The binder covered a patch of an invertebrate regucalcin built from two strand segments, the loops that follow them and the end of a short helix. Prolines, phenylalanines and a leucine made up its nonpolar part, flanked by charged side chains and accessible backbone. No binding was measured for this account, and every structure and outcome in it was computed.

Target sequence: MFYTHSIPRKIFSYDYDIHSGEASREEVVVDFTDKEWSEYGMPDGMTTDVMDKLWVAAFKSSRVFQIDPETGKILQTIKFPVSEMTSCCFGGPNYDELYVTSSHLSLTDEEFKNNEPLAGSLFKVTETGAKGRPAFSFQG

Starting nanobody sequence: QVQLVETGGGLVQPGGSLRLSCTASGFTDSKGFVTWYRQAPGKQRELVAVIFLIGNSTNYTDSVRGRFTISRDNTKNMVYLQMNSLKPEDTAVYYCNVEGSDSWGQGTQVTVSS

Modelled complex:
């Protein structure tokens, strides 16, 4: 199980006991406070693909990262014309279309109008080489 | 170094069409995007359209959605802006830009006038 903390800017992994509901063995997968990550904002919403790689929207970075959770290394970086990437998920008929949400929460009206007029848009990215899993939202 | 050359502008009547081209040198290994901007006299540059270099997905501002189409020829490092149903409000110098860089070409003038 993977979990993002925008503050303190880390992604954690846990061993999860389905019977007790307890998480254990917390490990840092990626630390956005490290020097190599220092310019990439804060980790926000994330998803996984069928190869169990992480896809992380990084708020104030203009980026979504594909990350190998076993090594902490970036496998892909997708750049966007807006800074506040908030979440991502796979969709489409074959679950190979990455949908990425954005915001303009911290932008002034002038920054939004003049610099990031697409902020708040839903972006679709295809041909990432990855597929997600069907969402399980209605079966309880 | 990225060098940008915009072409295809001109004078056209309202309702007409133009196709702009953007050529970029030095662009090789980006998972980013290419943007068309425009700048009317006395105004700031404004974003018009974006195309992602992975998968060629596109996004548009509301002022041009349904009228303009951004596209790419991967084999020639070229990005196009097809402009249909042109209006006087579309009169501007049009620029392409790679990933929001500070490098700008000369732009190409589009004038929509009766």
């Amino acid at each position: 199980m993977f979990y993002t903390h925008s503050i303190p800017r880390k992604i954690f992994s846990y061993d999860y006991d389905i019977h007790s509901g307890e998480a254990s063995r917390e490990e840092v997968v990626v630390d956005f406070t490290d020097k190599e990550w220092s310019e990439y904002g804060m980790p926000d919403g994330m998803t996984t693909d069928v190869m169990d790689k992480l896809w992380v929207a990084a708020f104030k970075s203009s980026r979504v990262f594909q990350i190998d959770p076993e090594t902490g290394k970036i496998l892909q970086t997708i750049k966007f014309p807006v800074s506040e990437m908030t979440s991502c998920c796979f969709g489409g008929p074959n679950y190979d279309e990455l949908y990425v949400t954005s915001s303009h929460l911290s932008l002034t009206d002038e920054e939004f109008k003049n610099n990031e007029p697409l902020a708040g848009s839903l972006f679709k990215v295809t041909e990432t080489g990855a597929k997600g899993r069907p969402a399980f939202s209605f079966q309880g | 170094q990225v060098q940008l050359v915009e072409t295809g502008g001109g004078l056209v009547q309202p309702g007409g069409s133009l196709r702009l081209s953007c050529t970029a040198s030095g662009f090789t290994d980006s998972k980013g995007f290419v943007t068309w901007y425009r700048q009317a006299p006395g105004k700031q540059r404004e974003l018009v359209a974006v195309i992602f270099l992975i998968g060629n997905s596109t996004n548009y501002t509301d002022s041009v959605r349904g009228r303009f189409t951004i596209s790419r020829d991967n084999t020639k490092n070229m990005v196009y802006l097809q402009m249909n149903s042109l209006k006087p409000e579309d009169t501007a110098v049009y620029y392409c830009n790679v990933e929001g860089s500070d490098s700008w070409g000369q732009g190409t003038q589009v004038t929509v006038s009766s």

Residues were numbered sequentially along each chain, without an antibody numbering scheme. In the starting model, the binder's F33, V50 and F52 gathered around target P81, while its framework residues Q44, L47 and T61 met target N114, P117 and L118. Binder CDR2 ran alongside target F123 to E127, and E99 in CDR3 formed a salt bridge with target K79. Each mutant was built from, and compared with, the best design so far, called the template.

As a variant of the starting template, V50P was predicted to be a much weaker binder. Proline at this CDR2 position still touched target P81 and L118, as valine had, and binder K31 picked up a contact with target Q76. However, the backbone hydrogen bond from binder G55 to target T126 disappeared. Proline lacks an amide hydrogen and suits strands poorly, so it may have disturbed the loop that followed.

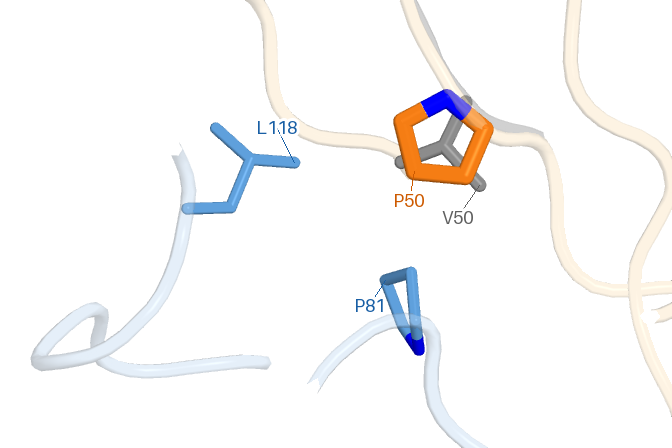
V50P is shown beside target P81 and L118, with the old side chain gray, the new one orange and target residues blue. Each close-up shows one of several predicted models, with close polar atoms joined by dashes; the text goes by what most predictions agree on, which may be fewer bonds.

With N59D in place, the binder plausibly bound far worse. The CDR2 asparagine had rested against target L118 and F123, whereas the mutant could not be placed reliably on the target. Aspartate is almost the same size, which pointed to the cost of putting a charge against nonpolar side chains.

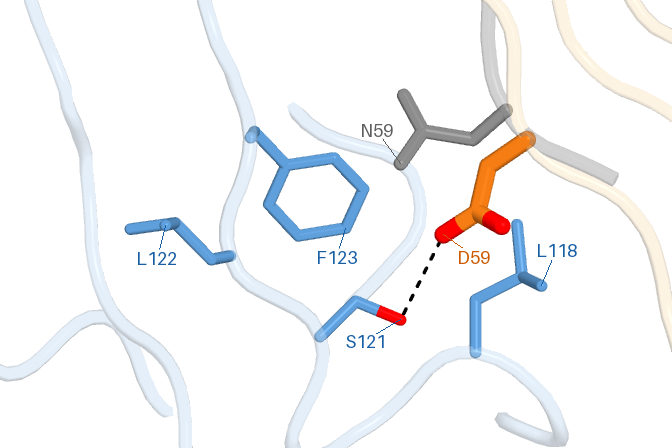
N59D is shown with target L118, S121, L122 and F123.

Once G55R was introduced, the binder was expected to hold the target much more loosely. The glycine in CDR2 had hydrogen-bonded through its backbone to target T126, and no dependable complex emerged with arginine. Such a close approach may have left no room for a side chain, or required a bend that glycine adopts most easily.

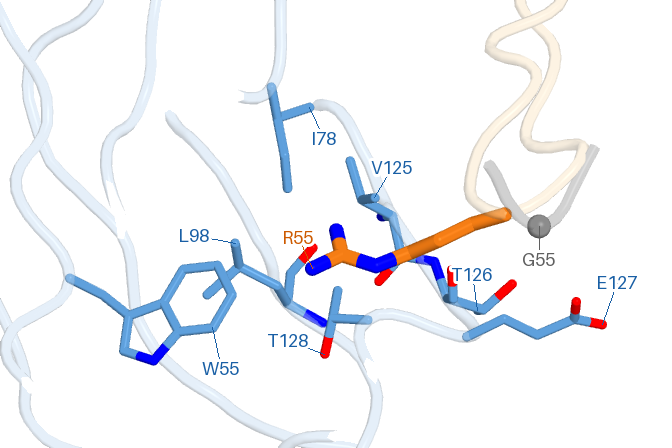
G55R is overlaid on the template's pose, near target V125, T126, E127 and T128.

Modeling suggested that, upon F33Y and E99D, the binder gained affinity. Tyrosine in CDR1 preserved the aromatic packing on target K79, F80 and P81. Aspartate in CDR3 kept the salt bridge to K79 and also packed against that lysine, perhaps because the shorter acid drew it closer. Neither edit could be credited alone, and both entered the template.

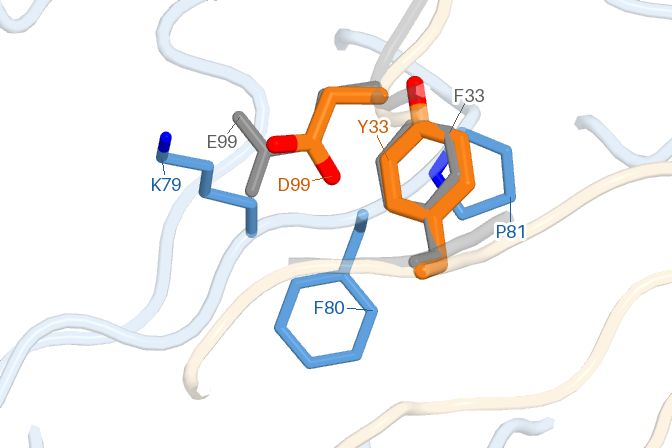
F33Y and E99D are shown with target K79, F80 and P81.

Where N56G and G100R were made, predicted affinity climbed. Binder position 56, in CDR2, had no lasting target contact before or after. In CDR3, arginine replaced an unengaged glycine and hydrogen-bonded to the backbone of target P81 and N115, a natural role for a long side chain rich in donors. Binder F52 and N59 gained packing on target V125 and L118, respectively, while binder K31 lost a hydrogen bond to target Q76. The arginine offered the more visible explanation, but the edits were not separated, and both were carried forward.

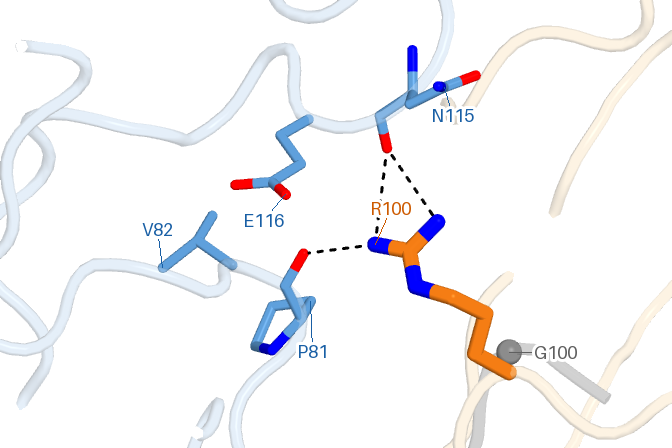
G100R is shown with target P81, V82, N115 and E116.

The mutant carrying I54R and S57G, both in CDR2, was a weaker predicted binder than this template. Isoleucine had packed on target E127 and T128, whereas arginine touched V125 and E127 and formed hydrogen bonds with Q76 and the T126 backbone. Glycine gave up the serine's hydrogen bond to the backbone of target K124, and binder K31 lost its backbone pairing with target K79. The new polar contacts apparently did not repay these losses, and the template stood.

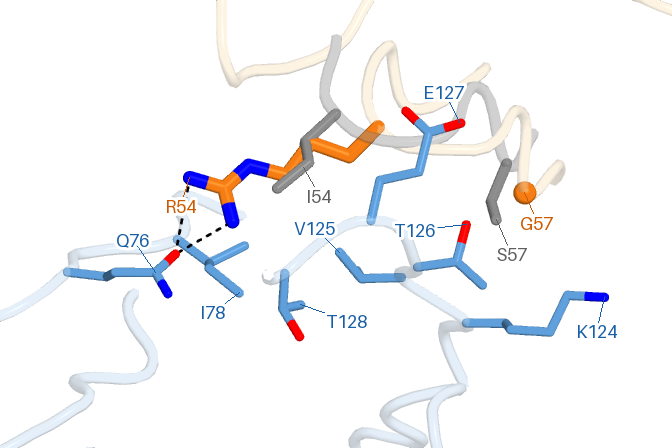
I54R and S57G are shown with target Q76, K124, V125, T126, E127 and T128.

With S57T and R100H, the binder plausibly bound much less well. Threonine kept the hydrogen bond to target K124 and added packing there. The shorter histidine, though, made no sustained contact where arginine had reached target P81 and N115, and binder N59 left target L118. The missing arginine was the likelier cause, although a cost from the branched threonine could not be excluded.

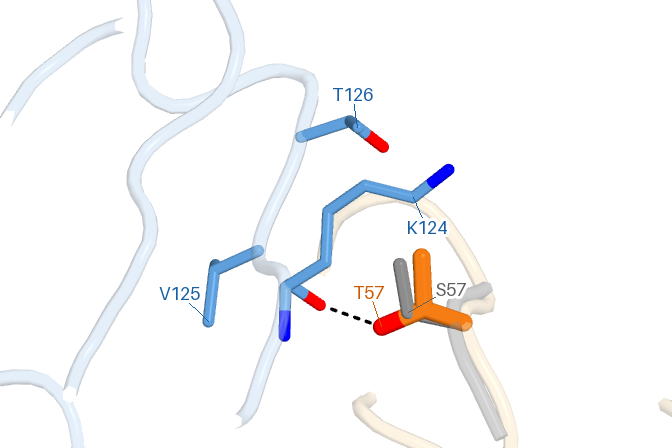
S57T is shown with target K124, V125 and T126.

Once I54D and S57R were combined, the modeled binding became far looser. The packing of binder I54 and the hydrogen bond of binder S57 gave way to an uncertain binding arrangement. Aspartate might have been repelled by target E127, and arginine might have been crowded or repelled by target K124.

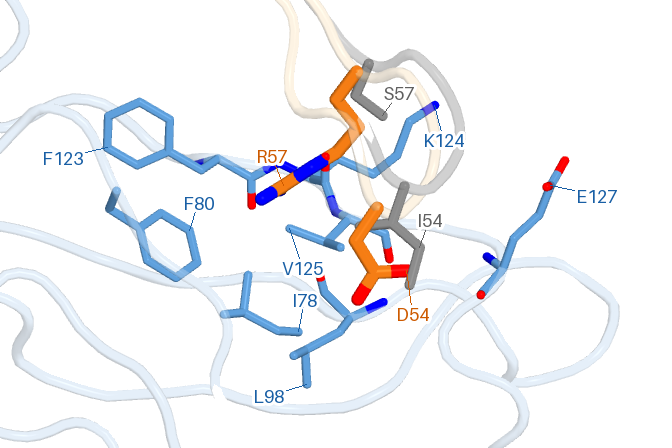
I54D and S57R are overlaid on the template's pose, near target F123, K124, V125 and E127.

Modeling indicated that, upon V50L and I54N, the binder lost much of its affinity. Leucine touched target P81 but no longer L118, and binder T61 came away from target P117. Asparagine exchanged the isoleucine's packing for hydrogen bonds to the backbone of target T126 and E127. Since proline had also fared poorly at binder position 50, valine's compact, strand-friendly shape may have mattered, though here either edit could have been responsible.

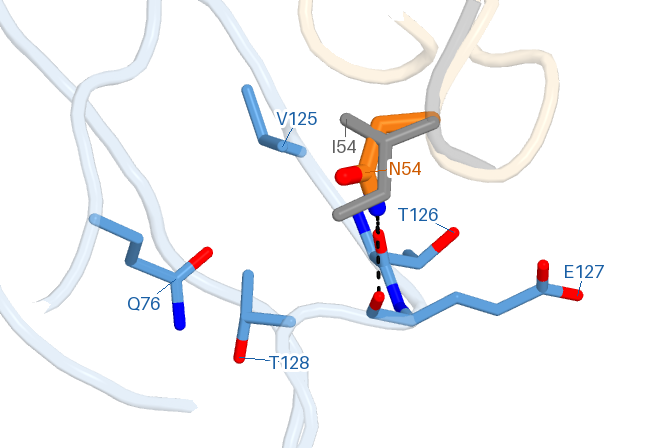
I54N is shown with target Q76, V125, T126, E127 and T128.

Where G32Q and D99Y were made, computed affinity fell steeply. The CDR1 glycine had only grazed target K79, while the CDR3 aspartate had paired with its charge. The mutant had no trustworthy docked structure. Tyrosine could not replace a salt bridge, and both edits added bulk near the same lysine, which may have compounded the loss.

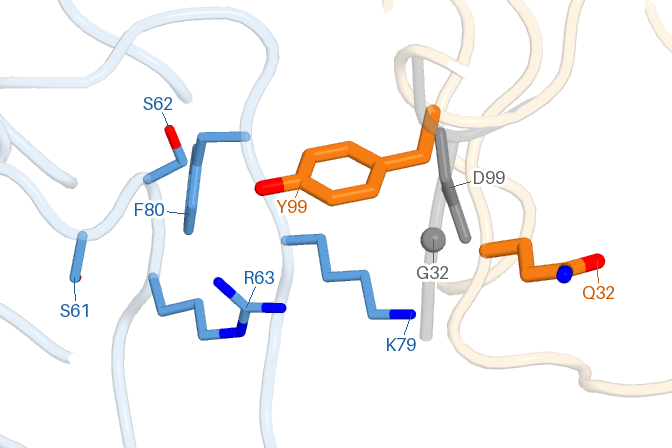
G32Q and D99Y are overlaid on the template's pose, near target R63, K79 and F80.

As a variant of the template, the K31Y and S57G mutant was predicted to bind about equally well. Tyrosine in CDR1 lost the backbone hydrogen bond to target K79, glycine merely brushed target K124, and binder F52 lost its contact with target V125. The contacts did not explain why these losses were tolerated, but they suggested that neither hydrogen bond was indispensable. The template was retained.

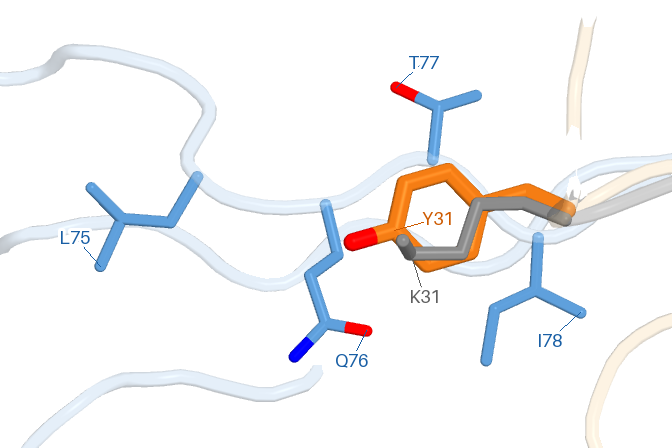
K31Y is shown with target L75, Q76, T77 and I78.

With S57H alone, the binder plausibly bound far worse. Histidine lay against target K124 without the serine's hydrogen bond. Binder G55 also lost its bond to target T126, and binder R100 lost its bond to target P81. Because glycine had been tolerated here alongside K31Y, the likely problem was a bulky ring displacing the binder, more than the missing hydroxyl.

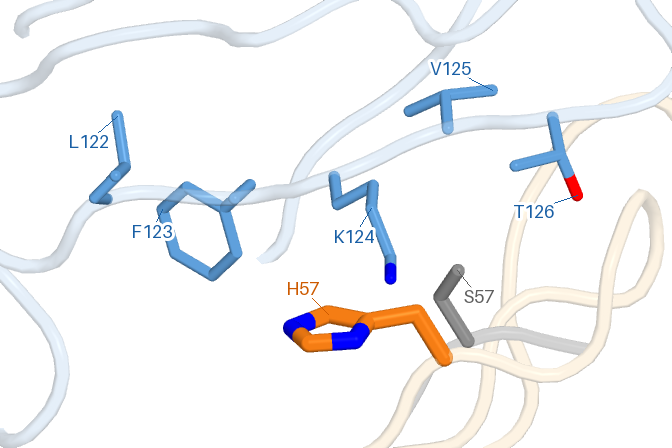
S57H is shown with target F123, K124, V125 and T126.

Once D29Y and R100Y were introduced, the binder was expected to bind much more weakly. In the template, CDR1 residue D29 had formed a salt bridge with target K79, and R100 had bonded to the backbone of target P81 and N115. The mutant settled into no convincing position. Tyrosine offered neither the acid's charge nor arginine's multiple donors, so both edits may have contributed.

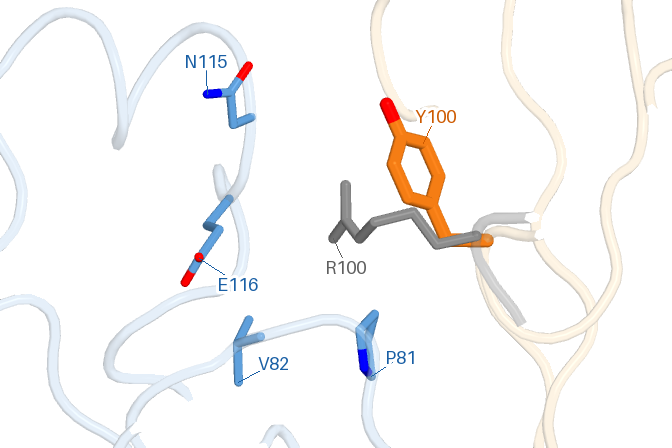
R100Y is shown with target P81, V82, N115 and E116.

Modeling suggested that, upon K31G, the binder gained affinity. The hydrogen bond from this CDR1 position to target K79 ran between backbones, so it survived removal of the side chain. Binder F52 and N59 lost their packing on target V125 and L118, and no new contact accounted for the gain. Glycine may have eased the loop's conformation or removed a positive charge near K79. This mutant became the template.

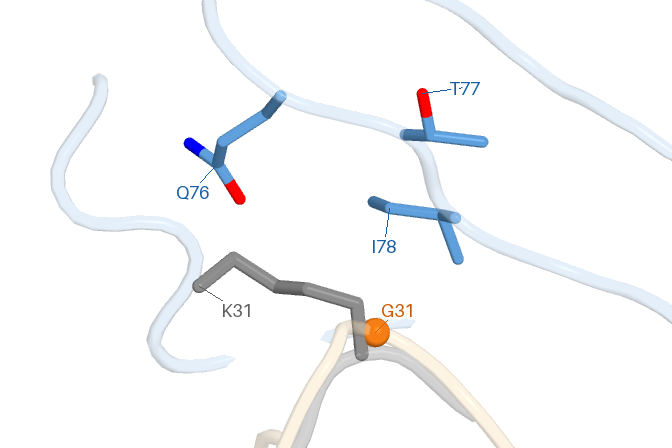
K31G is shown with target Q76, T77 and I78.

Where G32R and G55A were made, predicted affinity dropped sharply. The two binder glycines had lain beside target K79 and T126, respectively, and the mutant yielded no reliable complex. Arginine brought bulk and like charge toward K79, while even a methyl group may have hindered the backbone bond to T126.

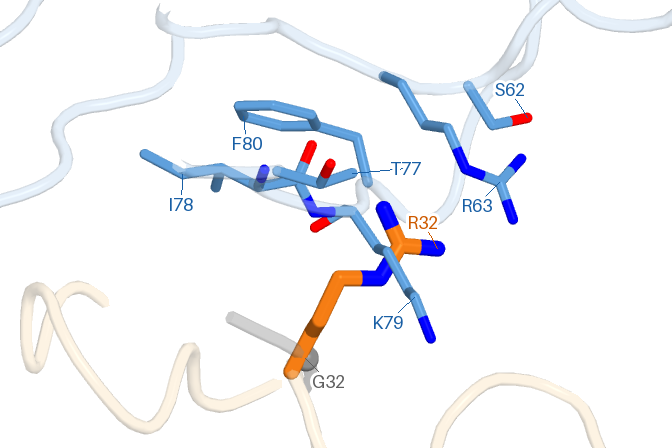
G32R and G55A are overlaid on the template's pose, near target R63, I78, K79 and F80.

The mutant with I54E and G55P was a far weaker predicted binder than the template, and its placement was uncertain. Glutamate put an acid where isoleucine had packed on target E127, and proline constrained the backbone that had bonded to target T126. Either could have spoiled the fit of CDR2.

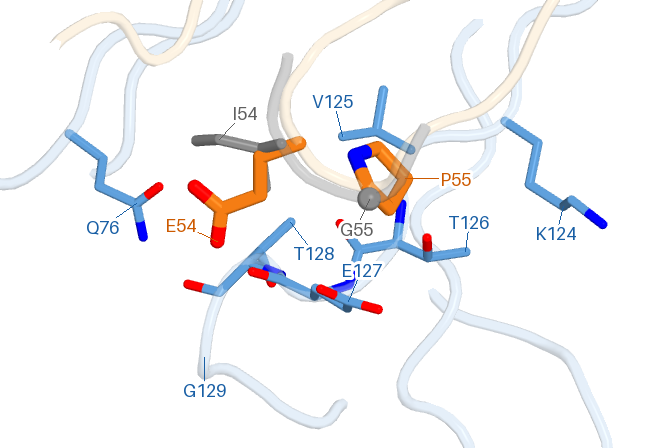
I54E and G55P are overlaid on the template's pose, near target V125, T126, E127 and T128.

The best design overall carried K31G, F33Y, N56G, E99D and G100R. It had a confidently modeled interface and was predicted to bind far better than the starting nanobody.

Final nanobody sequence: QVQLVETGGGLVQPGGSLRLSCTASGFTDSGGYVTWYRQAPGKQRELVAVIFLIGGSTNYTDSVRGRFTISRDNTKNMVYLQMNSLKPEDTAVYYCNVDRSDSWGQGTQVTVSS

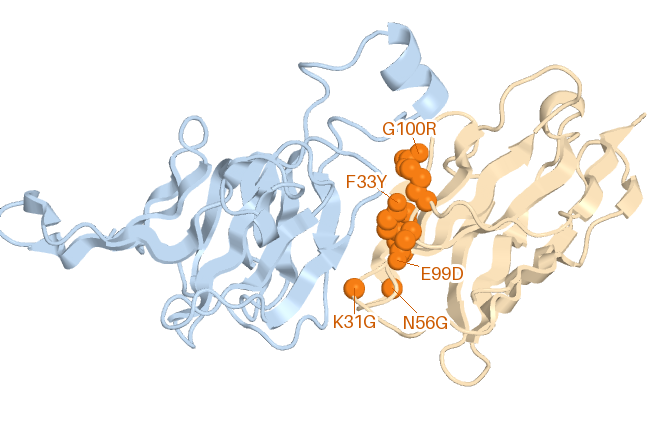
The final complex is shown with the target pale blue, the binder pale orange and side chains that differ from the start as orange spheres.

Taken together, the predictions favored a nonpolar center, with aromatic rings at binder positions 33 and 52 against target F80 and P81, valine at 50 against P81 and L118, and neutral asparagine at 59 against F123. The unedited framework residues Q44, L47 and T61 extended the interface over target N114, P117 and L118. Around that center, the models favored a short acid at binder position 99 for target K79, arginine at 100 for the backbone of target P81 and N115, and glycine at 31, where the backbone made the contact. Along target K124 to E127, they favored binder isoleucine at 54, glycine at 55 and a small residue at 57.

The predictions argued most directly against proline at binder position 50, an acid at 59, and bulk at 55 or 57. Polar replacements at 54, side chains at 32, and the loss of D29, D99 or R100 also looked unfavorable, although that evidence came only from paired edits.